An arginine on a strand of the target, a bacterial peptidyl-prolyl cis-trans isomerase, marked the binding site, offering hydrogen bonds beside a cluster of aromatic side chains.

Target sequence: MQVTLTTNHGDITLRLLADKAPETVANFIKYVDSGFYDNTIFHRVIDGFMIQGGGFTPGMSQKEVQAPIKNEANNGVANTRGTVAMARTNDPHSATAQFFINVKDNDFLNFQSESAHGWGYCVFAEVVEGMDVVDAIKAVDTGNAGFHADVPVNDVVIEKATKVA

Starting minibinder, 70 residues: SVKDELLRIISQYQNGEISFSELLDKLYEVGGVKPSPYANAPKPKFSYEVKKGEVVYLTLDELKEFLEKQ

Structure prediction before any mutation:
């Protein structure tokens, strides 16, 4: 199954890894089907690390989310360039809607152990088209928006998230 | 020491001598310091295990101050 993120910088198409992260993929699809990601932004963009979105609308208004899911990072899928993983809090089992796209190999994010420091971040998808769009987004000008750092000066908007064949 | 090396790496980044990507890799290699895509924090946090089972979650500036106090 694939999902296309239609952005104001172009389209990014994700292949979902349902065999590797079944609950994470089901959760992501639930947010896609409800239109949750429509008109959200990549609100944290850090060249040389990742681009993060799926939780805020333009103007940095945080959207209300559903119950968190368990961390499936122990699935053995590495955080390499072009993979997509769930953002979360310090609690390993706290992911909801926010996700990030790795713009380099980030092996320090990989599962090491079932401890607070070692759980890592669950990869559930990979970019199959539009990595050039991701590369353009990673390089946009960023600044502070209130208390938030690394926020694109001009919003990078996910206009629509759509399941594709 | 690990503390002194971590402080040197942070200074190199702040002085523009290394990239952010290099900072992340060096902090991890030297001290096991990991960036955290922390969904609810306004700034990126770094996790650092000061001793077994004792983990702190600090911004880069906070990490620098923490290491200076050691």
């Amino acid at each position: 199954m694939q999902v296309t993120l239609t952005t104001n910088h172009g389209d990014i198409t994700l292949r979902l890894l349902a065999d590797k992260a079944p609950e994470t993929v089901a959760n992501f699809i639930k947010y896609v089907d409800s239109g949750f990601y429509d008109n959200t932004i990549f609100h944290r963009v850090i060249d040389g690390f990742m681009i993060q979105g799926g939780g805020f609308t333009p103007g940095m208004s945080q959207k209300e989310v559903q119950a968190p899911i368990k961390n499936e990072a122990n699935n053995g899928v590495a955080n390499t360039r072009g993979t997509v993983a769930m953002a979360r809090t310090n609690d390993p089992h706290s992911a909801t809607a926010q996700f990030f796209i790795n713009v380099k190999d980030n092996d320090f994010l990989n599962f090491q152990s079932e401890s607070a420091h070692g759980w890592g971040y669950c990869v559930f998808a990979e970019v199959v088209e539009g990595m050039d769009v991701v590369d353009a987004i990673k390089a946009v000008d960023t600044g502070n928006a209130g208390f938030h750092a690394d926020v694109p000066v001009n919003d990078v908007v996910i206009e629509k998230a759509t399941k594709v064949a | 020491s690990v503390k002194d090396e971590l402080l040197r790496i942070i200074s190199q980044y702040q002085n523009g001598e290394i990239s952010f990507s290099e900072l992340l890799d060096k902090l991890y290699e030297v001290g096991g310091v990991k960036p955290s895509p922390y969904a609810n924090a306004p700034k990126p946090k770094f996790s650092y295990e000061v001793k077994k089972g004792e983990v702190v979650y600090l911004t880069l500036d906070e990490l620098k101050e923490f290491l200076e106090k050691q």

All structures here were computed, so every binding effect is a prediction rather than a measurement.

That arginine, Arg44, hydrogen-bonded to the backbone of a binder loop, which set its Pro37 among the target's Phe49, Phe100, Leu109 and Tyr121. The binder's second helix and first strand covered the target's Phe49 and Phe108. Each mutant was made from the running best, initially the starting design, and compared with it.

## Mutant 1: K43E

The binder's loop residue Lys43 only grazed the target's Arg44, Phe147 and Ala149. K43E was expected to reduce affinity. Glutamate stayed at the fringe of Arg44 and Ala149 without forming a salt bridge, and such faint contacts did not explain the loss.

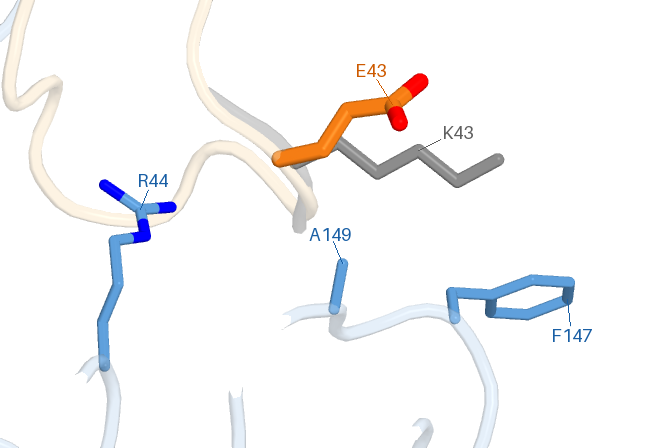
K43E near target Arg44, Phe147 and Ala149, with the old side chain gray, the new one orange and target residues blue. In every panel, a dashed line is a polar contact in that particular model; the text counts only contacts that most of the models share.

## Mutant 2: E49D, V50I

On the binder's second strand, Glu49 touched the target's His117, while Val50 had no steady partner. The predicted effect of E49D with V50I was negative. Aspartate still reached His117 and isoleucine stayed uninvolved, but binder Pro37 lost target Phe49 and Leu109, suggesting an indirect shift of the loop.

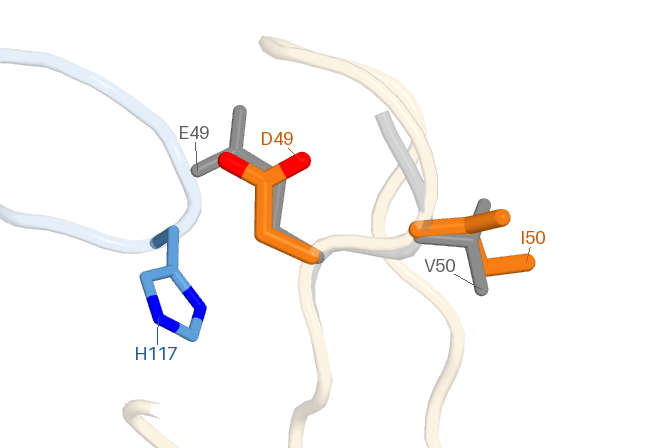
E49D and V50I with target His117.

## Mutant 3: Y28W, G32R, P44G

The binder's helical Tyr28 lay against target Phe108 and hydrogen-bonded to Gln112. In its loops, Gly32's backbone bonded to target His117, and Pro44 brushed target Arg44, Ile46 and Asp150. The mutant was expected to be a far weaker binder. Both hydrogen bonds vanished, as did those from the loop backbone to Arg44. Added bulk or a looser loop could have been responsible.

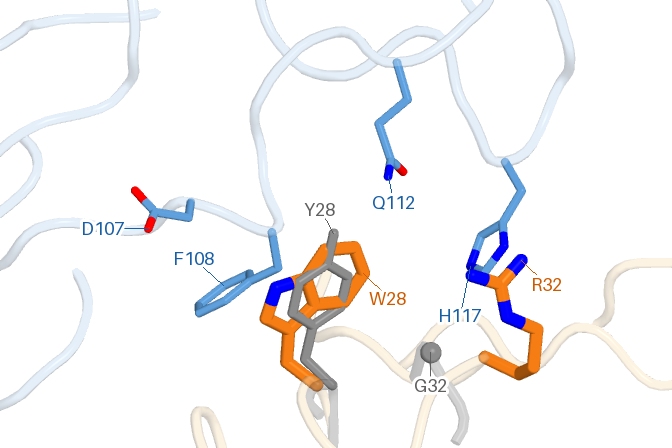
Y28W and G32R with target Asp107, Phe108, Gln112 and His117.

## Mutant 4: F20G, Y38W

Binder Phe20, on the second helix, covered target Ile46 and Phe49; loop residue Tyr38 touched target Thr89 and Asn90. Predicted affinity was about unchanged, and neither substitution was kept. Glycine gave up the hydrophobic contacts, while tryptophan added a hydrogen bond to target Tyr121, so a loss and a gain may have cancelled.

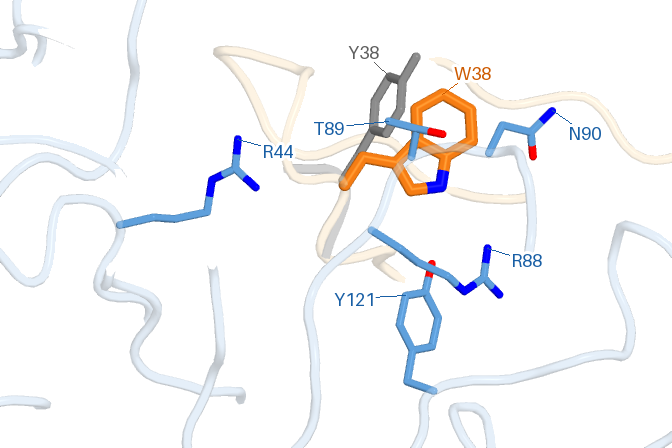
Y38W with target Arg44, Thr89, Asn90 and Tyr121.

## Mutant 5: L24P

Leu24, in the binder's second helix, rested on target Phe49 and Phe108. L24P was expected to reduce affinity. Proline reached only Phe108, and binder Ser21 lost target Lys104. Lacking a backbone NH, proline probably distorted the helix as well as covering less surface.

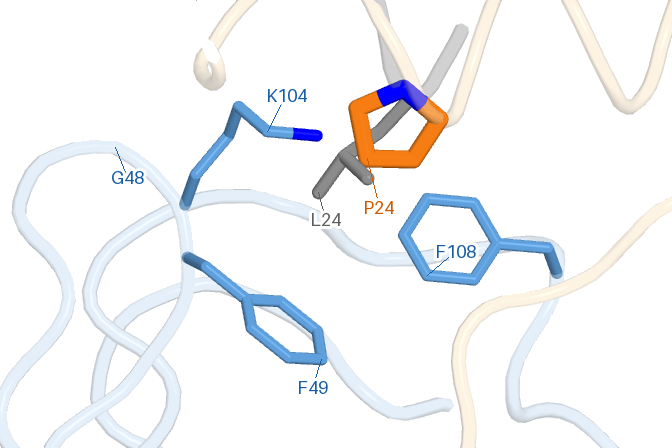
L24P with target Phe49, Lys104 and Phe108.

## Mutant 6: Y28S, P35A, Y57E

Binder Tyr28 engaged target Phe108 and Gln112, first-strand Pro35 touched target Phe49 and Phe108, and third-strand Tyr57 met target Asn90. This mutant was expected to be a stronger binder and became the running best.

Serine lost the Gln112 bond, alanine kept both phenylalanines, and glutamate hardly reached Asn90. The binder's Lys43 and Pro44 settled against target Ala149 and Arg44, respectively, although its Pro37 and Asn40 shed contacts. The loop may have reseated favorably, but no single substitution could be credited.

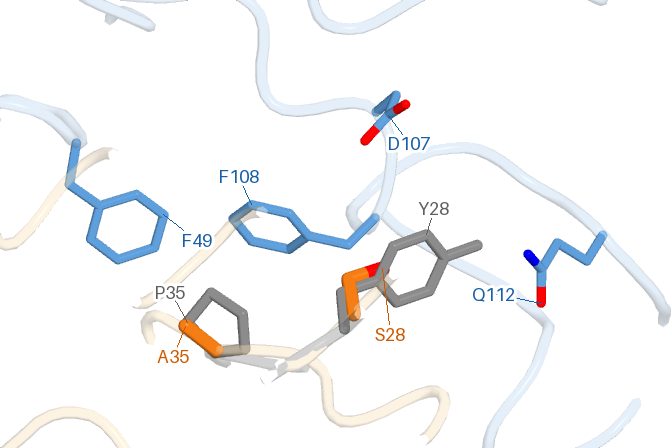
P35A and Y28S with target Phe49, Phe108 and Gln112.

## Mutant 7: D25N, A35S, P37F

The binder's helical Asp25 formed a salt bridge with target Lys104, Ala35 touched target Phe49 and Phe108, and Pro37 sat against target Phe100 and Tyr121. The predicted effect was strongly negative. The binder could not be placed reliably, leaving its new contacts unknown. Lost charge pairing, added polarity and crowding at position 37 were all plausible causes.

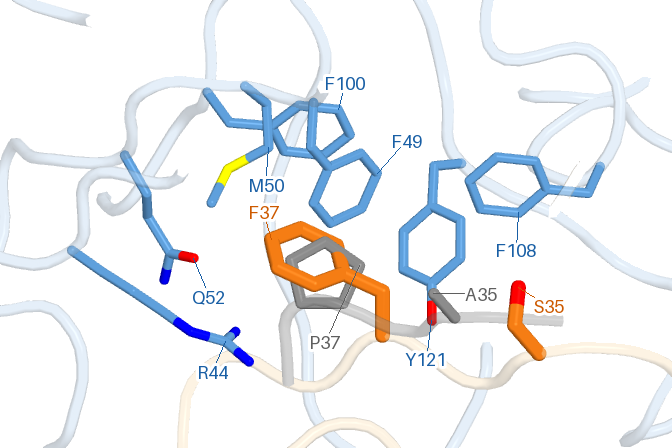
P37F and A35S with target Phe49, Phe100, Phe108 and Tyr121.

## Mutant 8: S28Y, Y38L

Binder Ser28 touched only target Phe108, while Tyr38 lay along target Thr89 and Asn90. S28Y with Y38L was expected to enhance affinity, and both were carried forward. The restored tyrosine regained its bond to target Gln112 and also reached Asp107. Leucine gave up Asn90 but kept Thr89 and the backbone bond to target Arg44. The tyrosine's reach offered a likely explanation, though it was not tested alone.

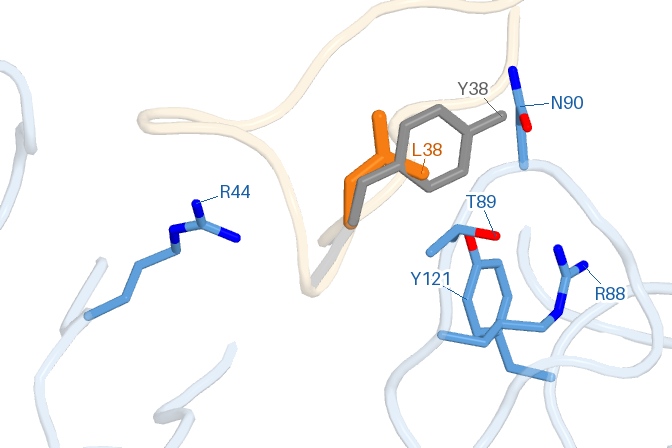
Y38L with target Arg44, Thr89 and Asn90.

## Mutant 9: N40Q

Asn40, in the binder loop, leaned on target Thr89. The N40Q mutant was expected to be a weaker binder. Glutamine, the same amide on a longer arm, kept that contact, so the contacts gave no clear reason.

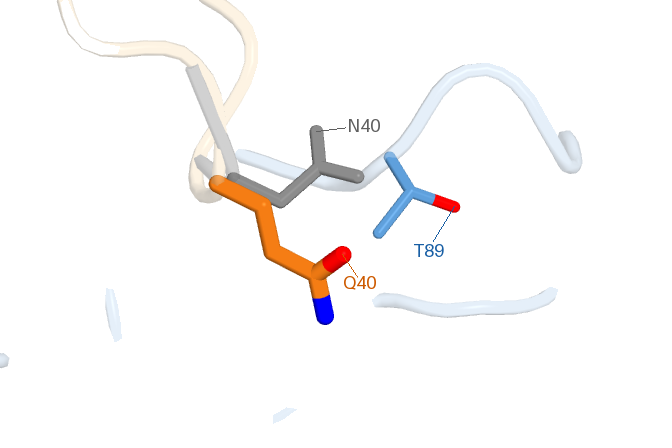
N40Q beside target Thr89.

## Mutant 10: K34M

Lys34, on the binder's first strand, lay against target Phe108 and His117 and hydrogen-bonded to Gln112 and the His117 backbone. The predicted effect of K34M was neutral, and lysine stayed. Methionine retained only Phe108. Perhaps lysine's hydrogen bonds brought little net benefit, since polar groups must shed water to form them.

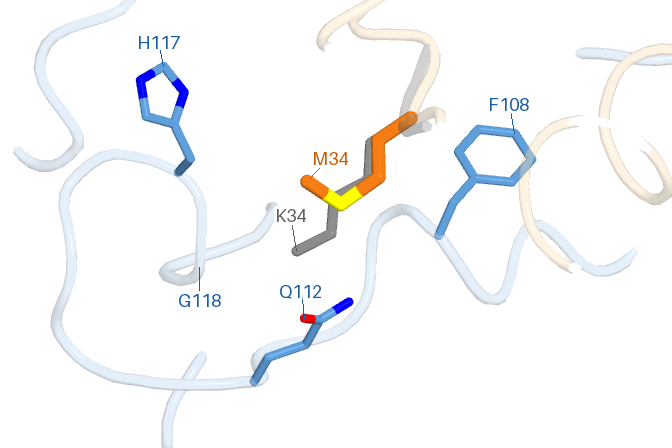
K34M with target Phe108, Gln112 and His117.

## Mutant 11: P37K, L38F, A39S

In the binder loop, Pro37 nestled among target Phe49, Met50, Phe100 and Tyr121, and Leu38 touched target Thr89. Binder Ala39 fitted against target Ala87 and Arg88, its backbone bonding to Arg88 and Gln98. Together the substitutions were expected to reduce affinity greatly. No dependable binding arrangement emerged. Burying lysine's charge in a nonpolar pocket was one plausible cause.

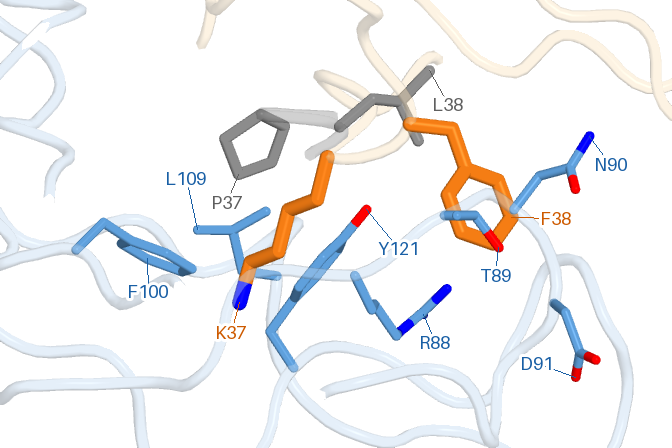
P37K and L38F, laid onto the earlier design's pose, with target Thr89, Asn90, Phe100 and Tyr121.

## Mutant 12: P44I

The binder's loop residue Pro44 now contacted target Arg44, Ile46 and Phe49. The predicted effect of P44I was positive, and it joined the running best. Isoleucine kept the same partners, while binder Glu49 gained target His117 and Pro37 lost target Met50. The branched side chain may have fitted the patch better, or removing proline may have eased the backbone.

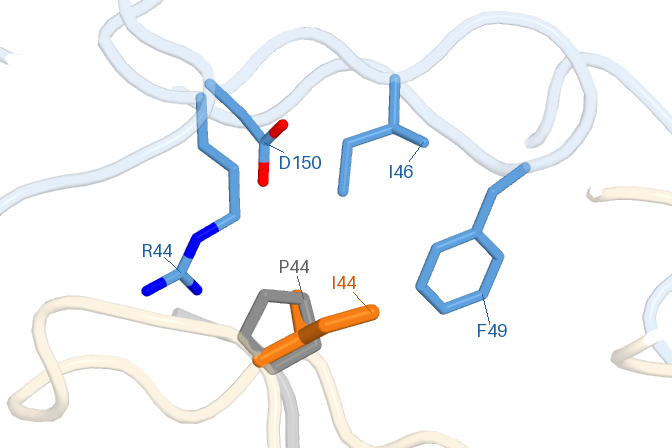
P44I with target Arg44, Ile46 and Phe49.

## Mutant 13: L38Y

Binder Leu38 touched target Thr89 and bonded to Arg44 through its backbone. L38Y was expected to leave affinity about the same, so leucine remained. Tyrosine kept both interactions and recovered target Asn90. This suggested a tolerant position, and that mutant 8 owed more to Tyr28.

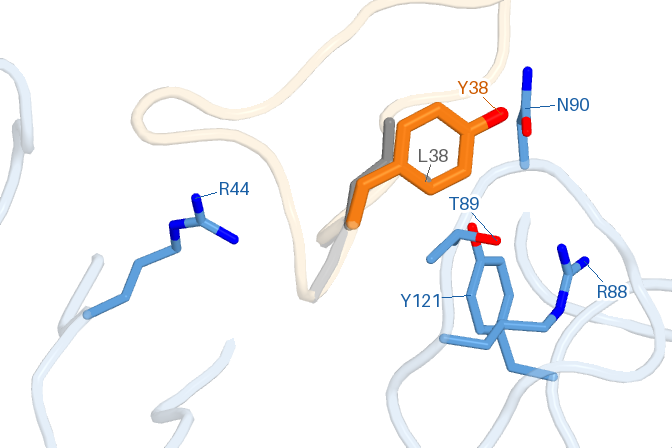
L38Y with target Arg44, Thr89 and Asn90.

## Mutant 14: K34L, P37D

Binder Lys34 engaged target Phe108, Gln112 and His117. Pro37 sat among target Phe49, Phe100 and Tyr121, its backbone bonded to Gln52. The mutant was expected to be a much weaker binder. Leucine lost lysine's hydrogen bonds; aspartate gained a salt bridge to target Arg44 but lost Phe49 and Gln52. Because K34M had been tolerated, the likelier cause was charge in the aromatic pocket, a cost the salt bridge apparently could not repay.

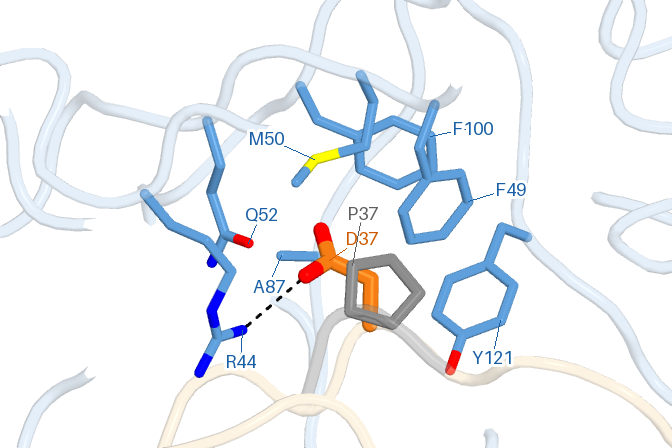
P37D with target Arg44, Phe49, Gln52, Phe100 and Tyr121.

## Mutant 15: F20H, A35F

Binder Phe20 covered target Ile46 and Phe49, and Ala35 abutted target Phe49 and Phe108. The predicted effect was sharply negative. Histidine kept only Ile46. The new Phe35 retained alanine's partners, but the binder's Ser21 and Leu24 lost contacts, as if the helix had been displaced. The same losses had accompanied the neutral mutant 4, which removed Phe20, so crowding at position 35 seemed the likelier cause.

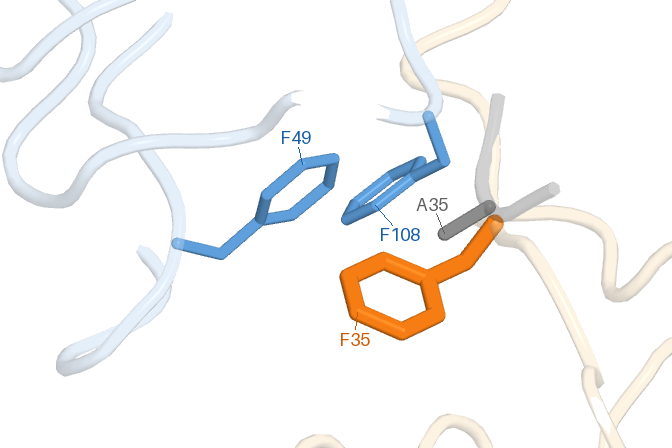
A35F with target Phe49 and Phe108.

## Mutant 16: E57Y

Glu57, on the binder's third strand, now hydrogen-bonded to target Asn90. E57Y was expected to give a comparable binder and was not adopted. Tyrosine rested against Asn90 without the bond, so either interaction seemed adequate. With mutant 8, this pointed indirectly to P35A as the helpful part of mutant 6.

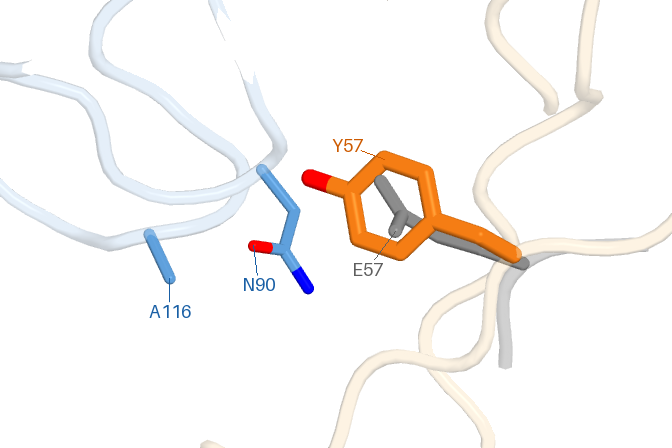
E57Y with target Asn90 and Ala116.

## Mutant 17: Y28H, P37D, A39S

Binder Tyr28 engaged target Asp107, Phe108 and Gln112, Pro37 filled the aromatic pocket, and Ala39 met target Ala87, Arg88 and Gln98. These substitutions were expected to reduce affinity severely. Histidine kept only Phe108, serine lost Gln98, and aspartate again paired with target Arg44 while losing Phe49. The repeat supported a penalty for buried charge, although P37D was never tested alone.

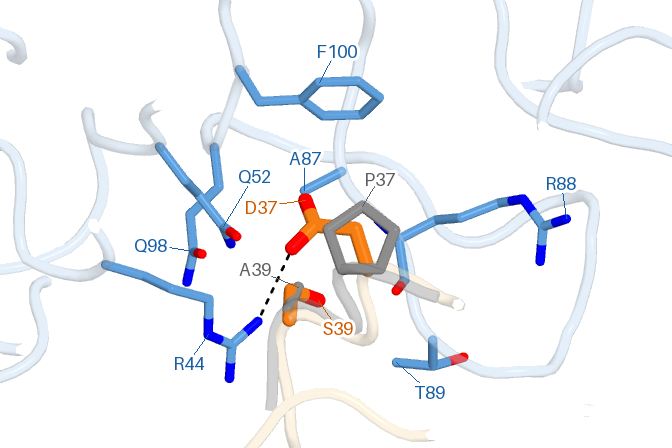
P37D and A39S with target Arg44, Ala87, Arg88, Gln98 and Phe100.

## Mutant 18: K34W, N40F

Binder Lys34 spanned target Phe108, Gln112 and His117, and Asn40 touched target Thr89. The predicted effect was negative. Tryptophan kept Phe108 and His117 without hydrogen bonds, phenylalanine moved to target Gln62, and binder Pro37 lost its bond to target Gln52. As with N40Q, a larger residue at 40 may have suited the loop poorly, though tryptophan could have contributed.

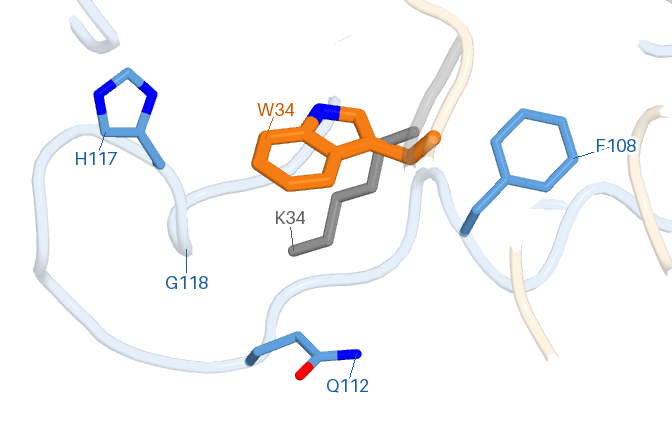
K34W with target Phe108, Gln112 and His117.

## What the predictions favored

The overall best was mutant 12, which differed from the start by P35A, Y38L, P44I and Y57E. It was expected to be a far stronger binder than the starting design, and its interface was modelled with confidence.

Final sequence: SVKDELLRIISQYQNGEISFSELLDKLYEVGGVKASPLANAPKIKFSYEVKKGEVVELTLDELKEFLEKQ

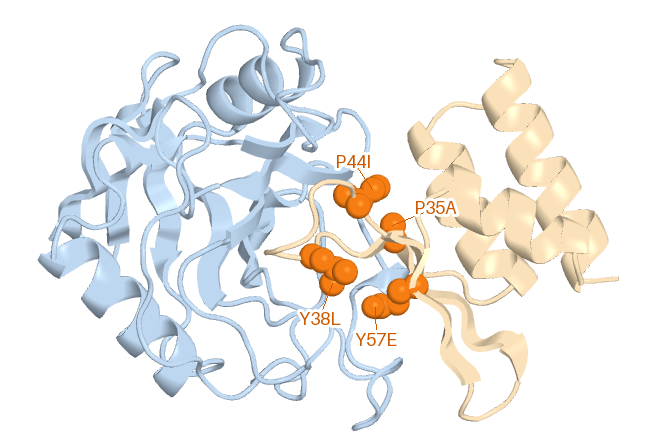
The final complex, with the target pale blue, the binder pale orange and side chains that differ from the start as orange spheres.

The predictions favored a binder loop with compact, nonpolar Pro37 in the aromatic pocket, small Ala39 beside it, and backbone hydrogen bonds to the target's Arg44, Gln52, Arg88, Gln98 and Ala149. Asparagine was preferred at binder position 40, and isoleucine at 44 gave the only predicted gain isolated to one substitution.

Over the target's Phe49 and Phe108, the favored binder placed hydrophobic Leu24, a tyrosine at 28 long enough to bond to target Gln112, and probably a small residue at 35. Binder Phe20 and the Asp25 salt bridge bordered this patch, but their separate worth remained unresolved. Positions 34, 38 and 57 accepted some variation.

The predictions argued against proline within the second helix and glutamate at 43 and, from combined substitutions only, against charge or bulk at 37 and a large ring at 35.